# An antibody Fv against a Sebaldella antibiotic biosynthesis monooxygenase

Target, antibiotic biosynthesis monooxygenase from Sebaldella (possibly one domain of it): MVVVTAKMFFNQGKLKEAENILKELIEKTNQEDGCIEYKSYLSNSSSDEIVIIEKWESQAHLDAHMKTKHFTELLPKIGEMCSKKTEISVYSPLI

Starting antibody Fv, VH and VL: VH: QVQLQESGPGLVAPSQSLSITCTVSGFLLKNHSLNWVRQPPGKGLEWLGMIESDGDTYYNSALKSRLSISKDNSKSQVFLKMNSLHTDDTARYYCARDSLMEMLYWGQGTTLTVSS VL: DIVLTQSPASLSASVGETVTITCRASGNTDGLVAWYQQKQGKSPQLLVYYSLILADGVPSRFSGSGSGTQYSLKINSLQPEDFGSYYCQHDEAKSSTFGGGTKLEIK

Predicted complex (target, then binder):
């Protein structure tokens, strides 16, 4: 199992505009083979920051996710609304 | 259309200071981070620093004492200033806009020659 | 700070061959590796991001792979227009670093 956190930072007011794009990305991603969990969460310290927490059965499933049409088409649109680079961290289960 | 264009003095004497301007269009400068990258003749790419959308700056640690990056959002311009020039600072200087985790949009670059 | 070591530094190959360029990181990059092509006298162009995603308009003969500290750019069926230099790159939150580059010459 591979766990990913992706922190995204939006320009002021842009997160609201991105919500429908994020909903489509999350919905389609949760239908992918090997997707255990794919959910977005709002930061308590900033109304313009979110984290996506992802759980994949394997690295191969995560690699396949990044090649899907919904990922490659939707992620650039989200990126144009962001104020800085997405912060990505990858984890393995501890316990 | 996203466009970036660098302009600078071309030729500068050693020990002098440099100012290079990156003029952007097709996006709001206040909403994106920009990078400065240089390439000496026949050599590889060297990251110099960046300015974030909010104005925070970060620099290559080896060059930090000589570099200053600033911007004017209303003029769509980013400025690179470098002090105490040496002949080793001869290079092509690029500005580049981030897209997510990569530099997707690059200017054509401007050449700086540091010579007596 | 992460250091990227590219190999080989230079490479000669014939049209139609398959070549592989490698990028080794001094620490884990979490797949945050990009590849750029630079033709003589031109600006760098993004080829691959997130180690494996082709940028828009990049031919399918290019592919990226790798994880952890080891990454590769593969060019299948080499074409004359693939001549130039290739750079890997890793971004951190407040810094960026490039590999030393690989010069690809076509025989």
């Amino acid at each position: 199992m591979v766990v990913v956190t992706a922190k995204m930072f939006f320009n002021q007011g842009k997160l609201k505009e991105a919500e429908n794009i994020l909903k489509e990305l999350i919905e389609k991603t949760n239908q992918e083979d090997g997707c255990i969990e794919y959910k977005s969460y709002l930061s308590n310290s900033s109304s313009d920051e979110i984290v996506i927490i992802e759980k994949w059965e394997s690295q191969a499933h995560l690699d396949a996710h990044m090649k899907t049409k919904h990922f490659t088409e939707l992620l650039p649109k989200i990126g144009e609304m962001c104020s800085k680079k997405t912060e990505i961290s990858v984890y393995s289960p501890l316990i | 259309q996203v466009q970036l264009q660098e302009s600078g003095p071309g030729l500068v004497a050693p020990s002098q200071s440099l100012s290079i301007t990156c003029t952007v269009s097709g996006f709001l400068l206040k909403n994106h981070s920009l990078n400065w990258v240089r390439q000496p003749p026949g050599k590889g790419l060297e990251w110099l620093g960046m300015i974030e959308s909010d104005g925070d700056t970060y620099y290559n640690s080896a060059l930090k004492s000589r570099l200053s990056i600033s911007k004017d959002n209303s003029k769509s311009q980013v400025f690179l200033k470098m002090n105490s020039l040496h002949t080793d600072d001869t290079a092509r200087y690029y500005c580049a806009r981030d897209s997510l985790m990569e530099m997707l949009y690059w200017g054509q670059g401007t050449t700086l020659t540091v010579s007596s | 700070d992460i250091v990227l070591t590219q190999s080989p530094a230079s490479l000669s190959a014939s049209v139609g061959e398959t070549v592989t360029i490698t990028c080794r990181a001094s620490g884990n990059t979490d797949g945050l590796v990009a590849w750029y092509q630079q033709k003589q006298g031109k600006s760098p162009q993004l080829l691959v991001y997130y180690s494996l995603i082709l940028a828009d308009g990049v031919p399918s003969r290019f592919s990226g792979s790798g994880s952890g500290t080891q990454y590769s750019l593969k060019i299948n069926s080499l074409q004359p227009e693939d001549f130039g230099s290739y750079y890997c790159q890793h971004d951190e939150a407040k810094s960026s670093t490039f590999g030393g580059g690989t010069k690809l010459e076509i025989k």

## The site

Residues are numbered sequentially along each chain. The antibody sits over a helical stretch of the target from Asp63 to Met81, the loop from Cys82 to Thr86, and the strand from Glu87 to Val90, with Asn11 at one edge. The surface is mixed: Met66, Phe71 and Leu75 are greasy, Glu80 is acidic, and Lys84 and Lys85 are basic.

In the starting model, VH Arg97 forms a salt bridge with Glu80, while VH Asp98 and VL Asp91 both pair with Lys85. VL Tyr50, Leu52 and Ile53 cover the greasy patch around Met66 and Phe71. VH Ser53 hydrogen-bonds to the backbone of Ser83, and the backbone of VH Asn31 does the same with Asn11.

Every structure here is modelled, and every effect on binding is a computed interface score rather than a laboratory result. Each round mutates the current lead, meaning the best design so far, and a mutation is carried forward only if the prediction improves.

## Round 1: VH Ser99 to Arg

Ser99 lies in CDR-H3, where its short side chain only grazes Glu80 of the target. Is binding to the target preserved in the VH Ser99 to Arg variant?

Result: Preserved and improved, by prediction. This variant becomes the current lead. Arg99 now lies against Pro76, Gly79 and Glu80. A likely reason is that a long, positively charged side chain covers more of this surface and suits the acidic Glu80. The model also shifts elsewhere: VH Tyr105 gains a hydrogen bond to Glu80, while VH Asp98 loses its salt bridge with Lys85.

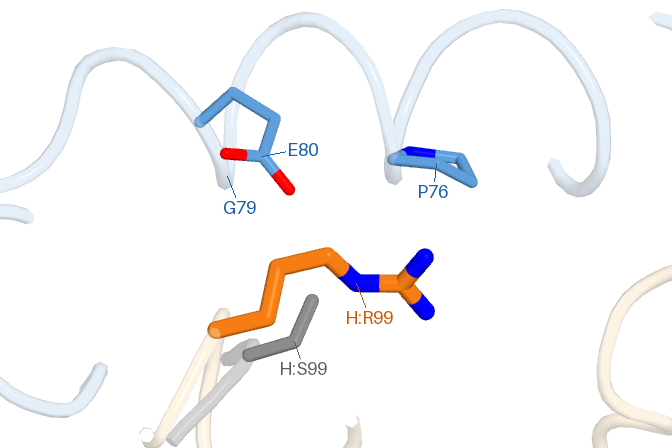
VH Ser99 to Arg near target residues Pro76, Gly79 and Glu80, with the old side chain in gray, the new one in orange and the target's residues in blue. Dashes in these pictures mark polar contacts in a single prediction; the text follows the consensus of the predictions, so the two can differ.

## Round 2: VL Ile53 to Val

Ile53, in CDR-L2, rests on target Met66 and Phe71. The mutation trims it slightly and keeps it greasy. Classify the VL Ile53 to Val variant as affinity-enhancing, affinity-reducing, or neutral toward the target.

Result: Predicted to be affinity-enhancing, so it becomes the current lead, now with VH Arg99 and VL Val53. Val53 touches the same two residues as before, so its own contacts don't explain the gain. Elsewhere, VH Asp98 regains its salt bridge with Lys85 and VL Tyr50 again meets Phe71, though the backbone hydrogen bond from VH Asn31 to Asn11 is lost.

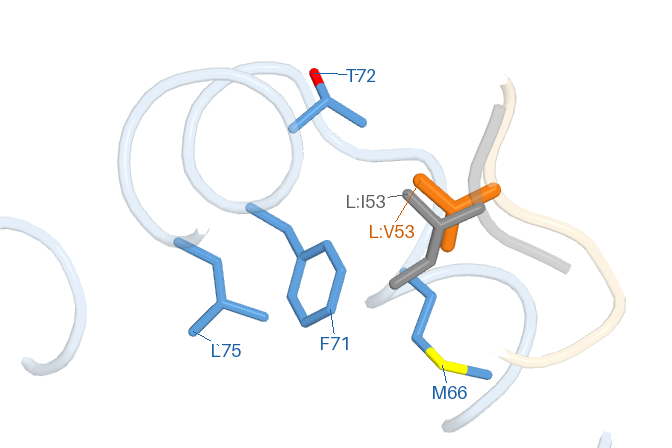
VL Ile53 to Val near target residues Met66, Phe71, Thr72 and Leu75.

## Round 3: VH Arg99 to Thr

This round returns to CDR-H3 position 99, where Arg99 covers Pro76 and Gly79. Threonine is much shorter and uncharged. Is VH Arg99 to Thr tolerated without loss of affinity?

Result: No, affinity is predicted to fall, and the current lead stays. Thr99 makes only slight contact with Glu80 and Lys85. The likely reason is size: threonine is too short to cover the helix surface that arginine reaches. A regained backbone hydrogen bond from VH Asn31 to Asn11 doesn't make up for it.

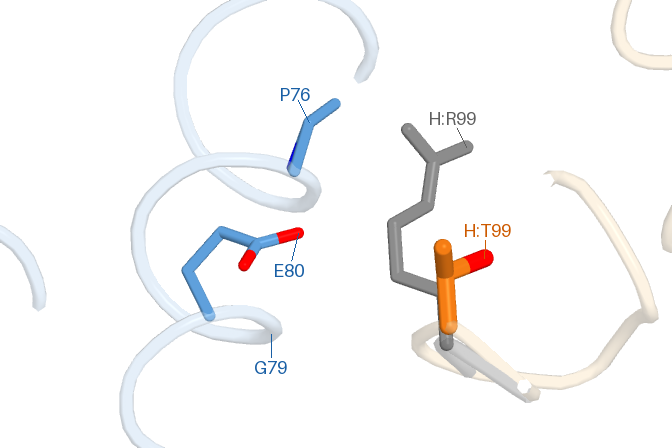
VH Arg99 to Thr near target residues Pro76, Gly79 and Glu80.

## Round 4: VH Asp98 to Gln, VL Asp30 to Lys, VL Asp91 to Glu

Three acidic residues change together. VH Asp98 and VL Asp91 each hold a salt bridge with target Lys85, and VL Asp30 rests on Val90. Is binding to the target preserved in the triple variant?

Result: No, it's reduced in the prediction, and the current lead stays. Gln98 still touches Lys85 but has no charge to pair with it. Glu91 keeps its salt bridge, and Lys30 makes only light contact with Ile88 and Val90. Giving up negative charge near a basic patch may contribute, but the round can't say which mutation does the harm.

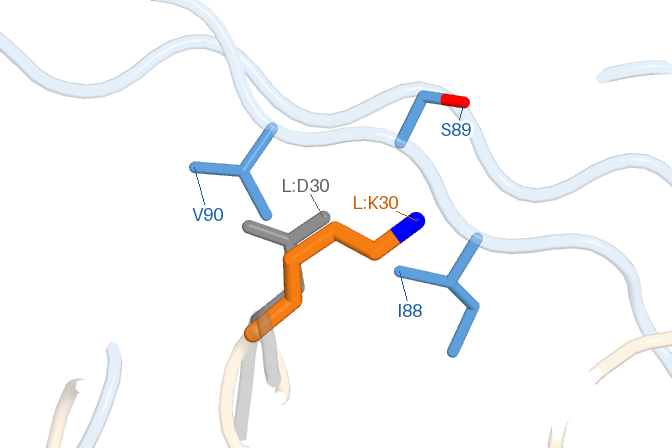
VL Asp30 to Lys, one of the three mutations, near target residues Ile88, Ser89 and Val90.

## Round 5: VH Asn31 to Phe, VH Ser53 to Asp, VL Leu52 to Ile

VH Asn31 lies against target Asn11. VH Ser53 hydrogen-bonds to the backbone of Ser83, and VL Leu52 covers Asp63, Met66 and Lys67. Classify the triple variant as affinity-enhancing, affinity-reducing, or neutral toward the target.

Result: Affinity-reducing, by prediction, so the current lead stays. The contacts alone would not suggest this. Asp53 gains a salt bridge with Lys84, as acid beside base should, while Phe31 and Ile52 keep their predecessors' contacts. VH Asp98 does lose its salt bridge with Lys85, but whether that accounts for the drop is unclear, and no single mutation can be blamed.

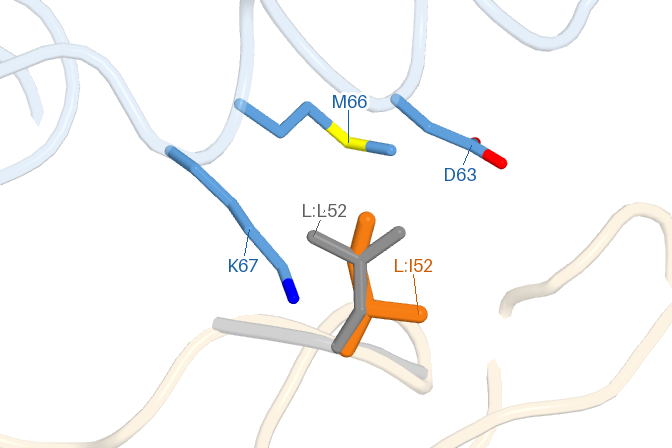
VL Leu52 to Ile, one of the three mutations, near target residues Asp63, Met66 and Lys67.

## Round 6: VH His32 to Lys, VL Asp91 to Ser, VL Ser96 to Asp

VH His32 skims Glu80, Cys82 and Ser83. VL Asp91 pairs with Lys85, while VL Ser96 has no lasting contact with the target. Is this triple variant tolerated without loss of affinity?

Result: Yes, and predicted affinity even improves. The current lead now carries all three mutations, plus VH Arg99 and VL Val53. Lys32 hydrogen-bonds to the backbone of Glu80 and Cys82, Ser91 hydrogen-bonds to Lys85, and Asp96 forms a new salt bridge with Lys85. It seems that the acidic partner for Lys85 can move from position 91 to 96, though the gain can't be assigned to any one mutation.

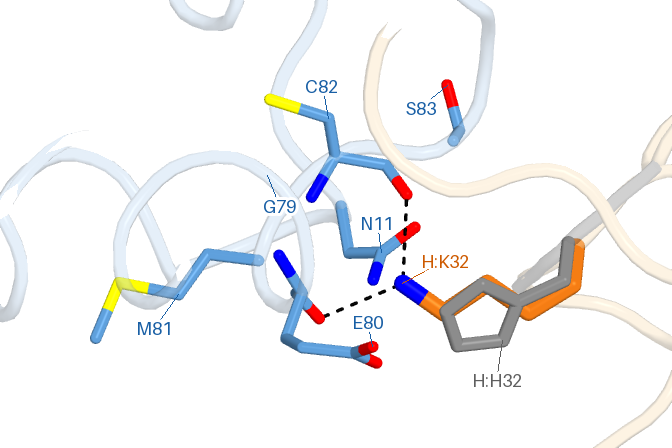
VH His32 to Lys, one of the three mutations, near target residues Asn11, Gly79, Glu80, Met81, Cys82 and Ser83.

## Round 7: VL Asp96 to Glu

Asp96, in CDR-L3, holds a salt bridge with target Lys85. Glutamate has the same charge on a slightly longer side chain. Is binding to the target preserved in the VL Asp96 to Glu variant?

Result: Yes, essentially preserved in the prediction, so the current lead stays. Glu96 keeps the salt bridge, which suggests that the negative charge matters more here than the exact length.

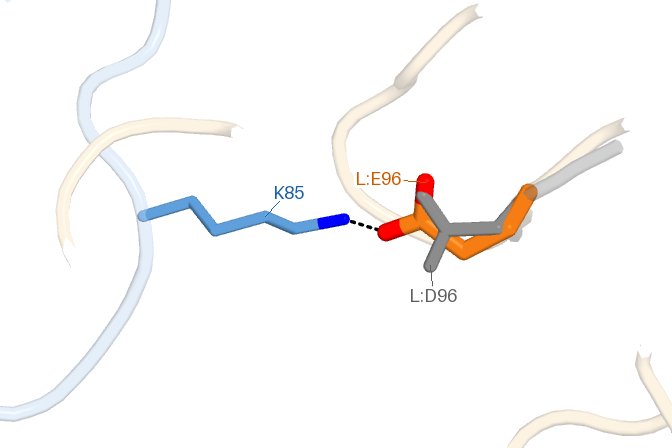
VL Asp96 to Glu near target residue Lys85.

## Round 8: VH Ser53 to Gln

In the current lead, Ser53 of CDR-H2 makes only passing contact with target Ser83. Classify the VH Ser53 to Gln variant as affinity-enhancing, affinity-reducing, or neutral toward the target.

Result: Predicted neutral, and the current lead stays. The larger Gln53 lies more fully against Ser83. Meanwhile VL Lys94 comes close to Lys84, an unfavorable pairing of like charges that may offset the added contact.

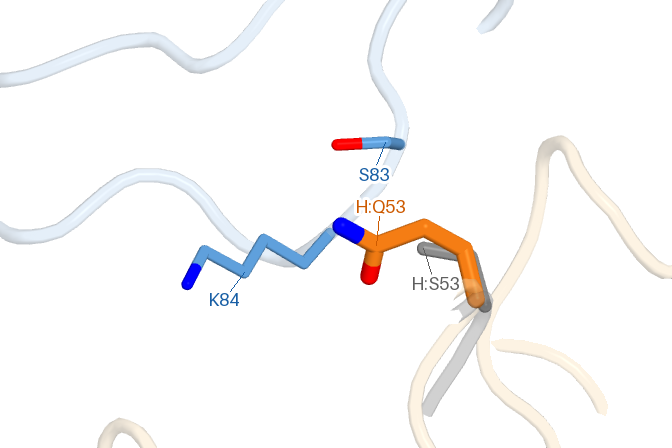
VH Ser53 to Gln near target residues Ser83 and Lys84.

## Round 9: VH Arg99 to Asn, VL Leu32 to Asn, VL Glu92 to Ser

VH Arg99 covers Pro76, Gly79 and Glu80, VL Leu32 rests on Ile88, and the backbone of VL Glu92 hydrogen-bonds to Lys85. Is the triple variant tolerated without loss of affinity?

Result: Yes, tolerated, with predicted affinity about unchanged. The current lead stays. Asn99 hydrogen-bonds to the backbone of Pro76 and Glu80, Asn32 to that of Ile88, and Ser92 keeps its backbone bond to Lys85. New polar contacts may compensate for lost bulk, but the three effects can't be separated.

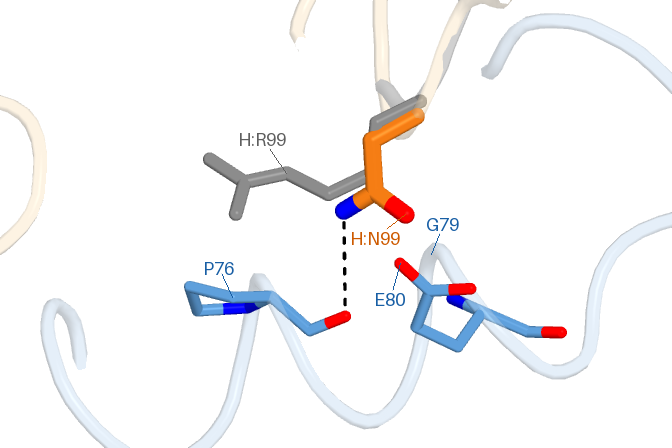
VH Arg99 to Asn, one of the three mutations, near target residues Pro76, Gly79 and Glu80.

## Round 10: VH Asn31 to Lys, VH Asp98 to Ser, VL Ser95 to Met

VH Asn31 lies against target Asn11, VH Asp98 against Lys85, and VL Ser95 barely reaches Lys85. Is binding to the target preserved in this triple variant?

Result: Yes, predicted binding is essentially preserved, and the current lead stays. Lys31 keeps its place on Asn11 and adds a backbone hydrogen bond, Ser98 still touches Lys85, and Met95 reaches no further than serine did. Losing the acid at 98 may be tolerable because VL Asp96 still offers Lys85 a negative charge.

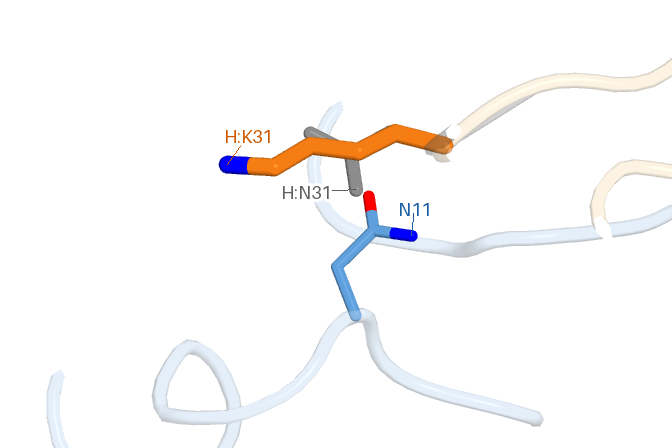
VH Asn31 to Lys, one of the three mutations, near target residue Asn11.

## Round 11: VH Ser33 to Val

Ser33, in CDR-H1, has only a glancing contact with target Ser83. Classify the VH Ser33 to Val variant as affinity-enhancing, affinity-reducing, or neutral toward the target.

Result: Neutral, as modelled, so the current lead stays. Val33 leans on Lys84 instead. A small greasy side chain can offer a lysine contact but no charge or hydrogen bond, which may be why little changes.

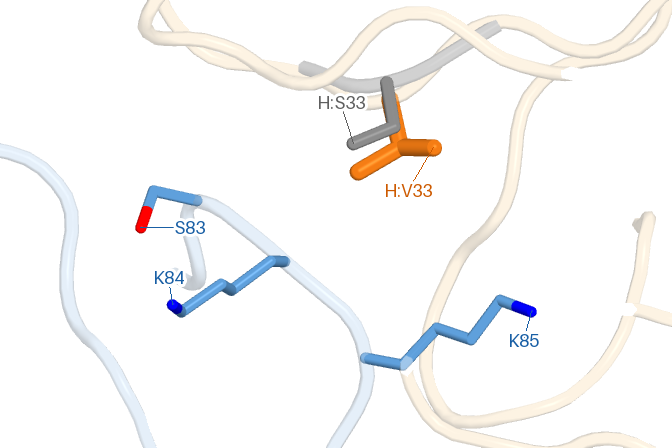
VH Ser33 to Val near target residues Ser83, Lys84 and Lys85.

## Round 12: VL Ser91 to Glu

Ser91 hydrogen-bonds to target Lys85. Glutamate puts an acid back at this CDR-L3 position. Is VL Ser91 to Glu tolerated without loss of affinity?

Result: Yes, tolerated, with affinity predicted to be about unchanged. The current lead stays. Despite its charge, Glu91 settles into no lasting contact with the target. VH Asp54 gains a salt bridge with Lys84, which may balance the lost hydrogen bond.

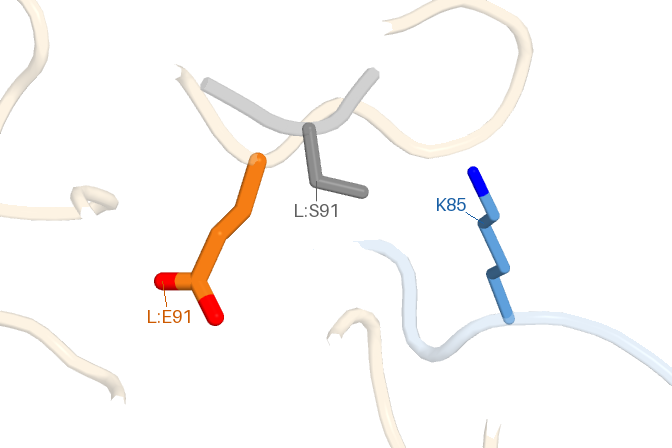
VL Ser91 to Glu near target residue Lys85.

## Round 13: VL Tyr50 to Leu

Tyr50, in CDR-L2, rests on target Phe71. Leucine is smaller and not aromatic. Is binding to the target preserved in the VL Tyr50 to Leu variant?

Result: Yes, essentially preserved by prediction, and the current lead stays. Leu50 still covers Phe71, so a greasy side chain seems to serve here without an aromatic ring.

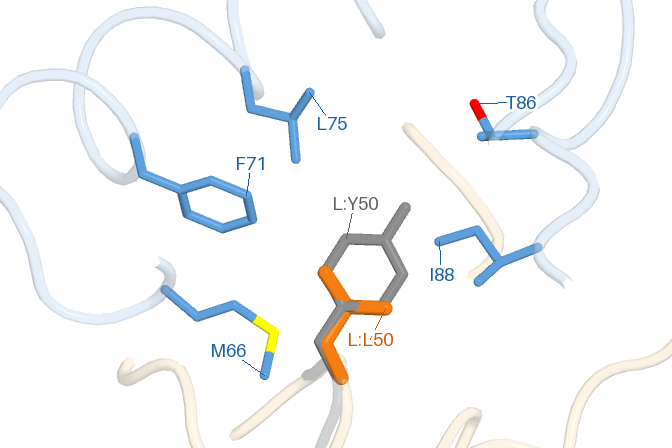
VL Tyr50 to Leu near target residues Met66, Phe71, Leu75, Thr86 and Ile88.

## Round 14: VH Glu52 to Trp, VH Arg99 to Gln, VL Ser91 to Tyr

VH Glu52 just reaches target Lys84, VH Arg99 covers Pro76, Gly79 and Glu80, and VL Ser91 hydrogen-bonds to Lys85. Classify the triple variant as affinity-enhancing, affinity-reducing, or neutral toward the target.

Result: Strongly affinity-reducing in the prediction, so the current lead stays. Trp52 lies on Lys84, but Gln99 keeps only Pro76 and Tyr91 has no steady contact. Hydrogen bonds from VH Tyr105 to Glu80 and from the VL Glu92 backbone to Lys85 also disappear. Two bulky aromatic residues may disturb the fit, though the round doesn't isolate a culprit.

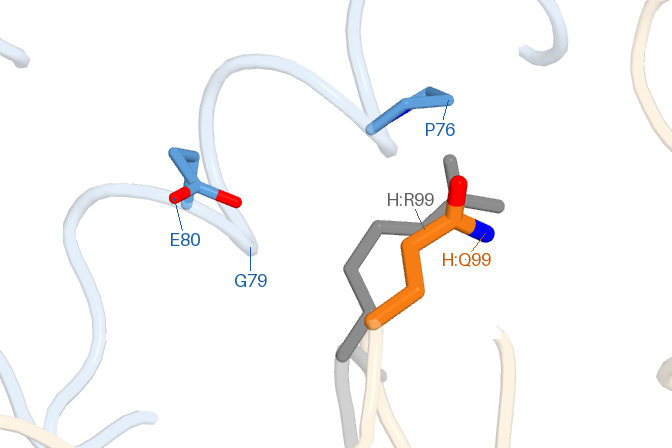
VH Arg99 to Gln, one of the three mutations, near target residues Pro76, Gly79 and Glu80.

## Round 15: VH Tyr105 to His

Tyr105, in CDR-H3, lies against target Glu80 and hydrogen-bonds to it. Is VH Tyr105 to His tolerated without loss of affinity?

Result: Yes, tolerated, with predicted affinity about unchanged, and the current lead stays. The smaller His105 only brushes Glu80. VH Arg97 pairs with the same glutamate in the lead, which may make the tyrosine's contact dispensable.

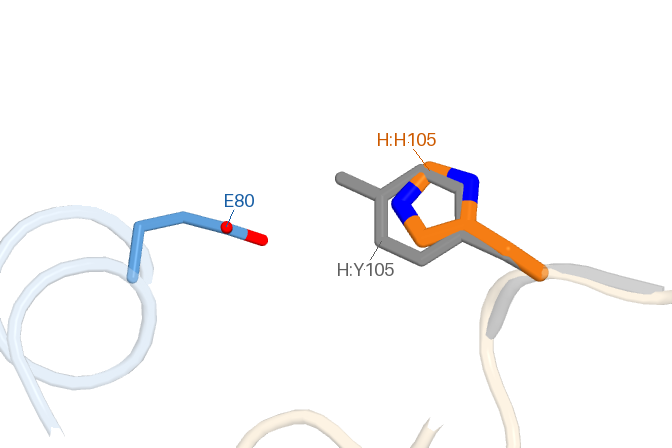
VH Tyr105 to His near target residue Glu80.

## The final design

The overall best is the lead from round 6. It differs from the start by VH His32 to Lys and Ser99 to Arg, and by VL Ile53 to Val, Asp91 to Ser and Ser96 to Asp. It is predicted to bind far better than the starting design, with a confidently modelled interface, but whether it truly binds is unknown.

Final antibody Fv, VH and VL: VH: QVQLQESGPGLVAPSQSLSITCTVSGFLLKNKSLNWVRQPPGKGLEWLGMIESDGDTYYNSALKSRLSISKDNSKSQVFLKMNSLHTDDTARYYCARDRLMEMLYWGQGTTLTVSS VL: DIVLTQSPASLSASVGETVTITCRASGNTDGLVAWYQQKQGKSPQLLVYYSLVLADGVPSRFSGSGSGTQYSLKINSLQPEDFGSYYCQHSEAKSDTFGGGTKLEIK

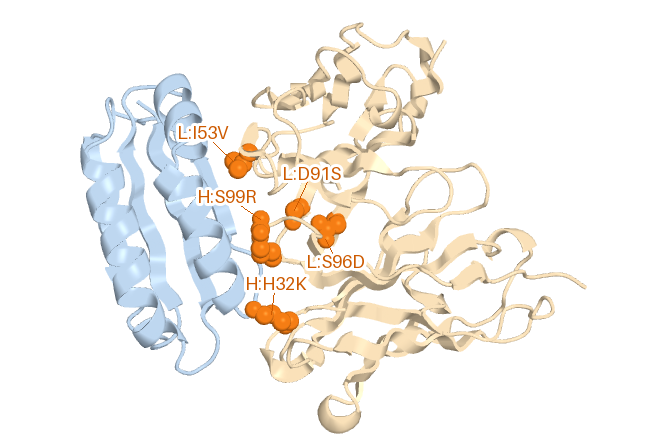
The whole final complex, with the target in pale blue, the binder in pale orange and the side chains that differ from the start as orange spheres.

## What this target wants from a binder

Around Pro76, Gly79 and Glu80, the predictions favor a long, basic side chain at VH 99. Arginine beats both serine and threonine in single mutations. Asparagine holds level and glutamine accompanies a large loss, but both come in groups. VH Arg97 supplies a salt bridge to Glu80 throughout the lead's model, and VH Lys32 adds hydrogen bonds nearby, its own share of the gain untested.

Lys85 favors an acidic partner. At VL 96, aspartate and glutamate serve equally well. With that acid in place, VL 91 accepts serine or glutamate, while tyrosine appears only in the group that fares far worse. More acid is not automatically better: the new salt bridge from VH Asp53 to Lys84 comes in a variant that loses predicted affinity.

The greasy patch around Met66 and Phe71 favors compact, greasy side chains from CDR-L2: valine over isoleucine at VL 53, and tyrosine or leucine alike at VL 50. The predictions advise against shortening VH 99 to threonine, and urge caution about removing acids near Lys85 without another in place, or adding bulky aromatics at VH 52 and VL 91. Those last cautions rest on grouped mutations, so each is best tested alone.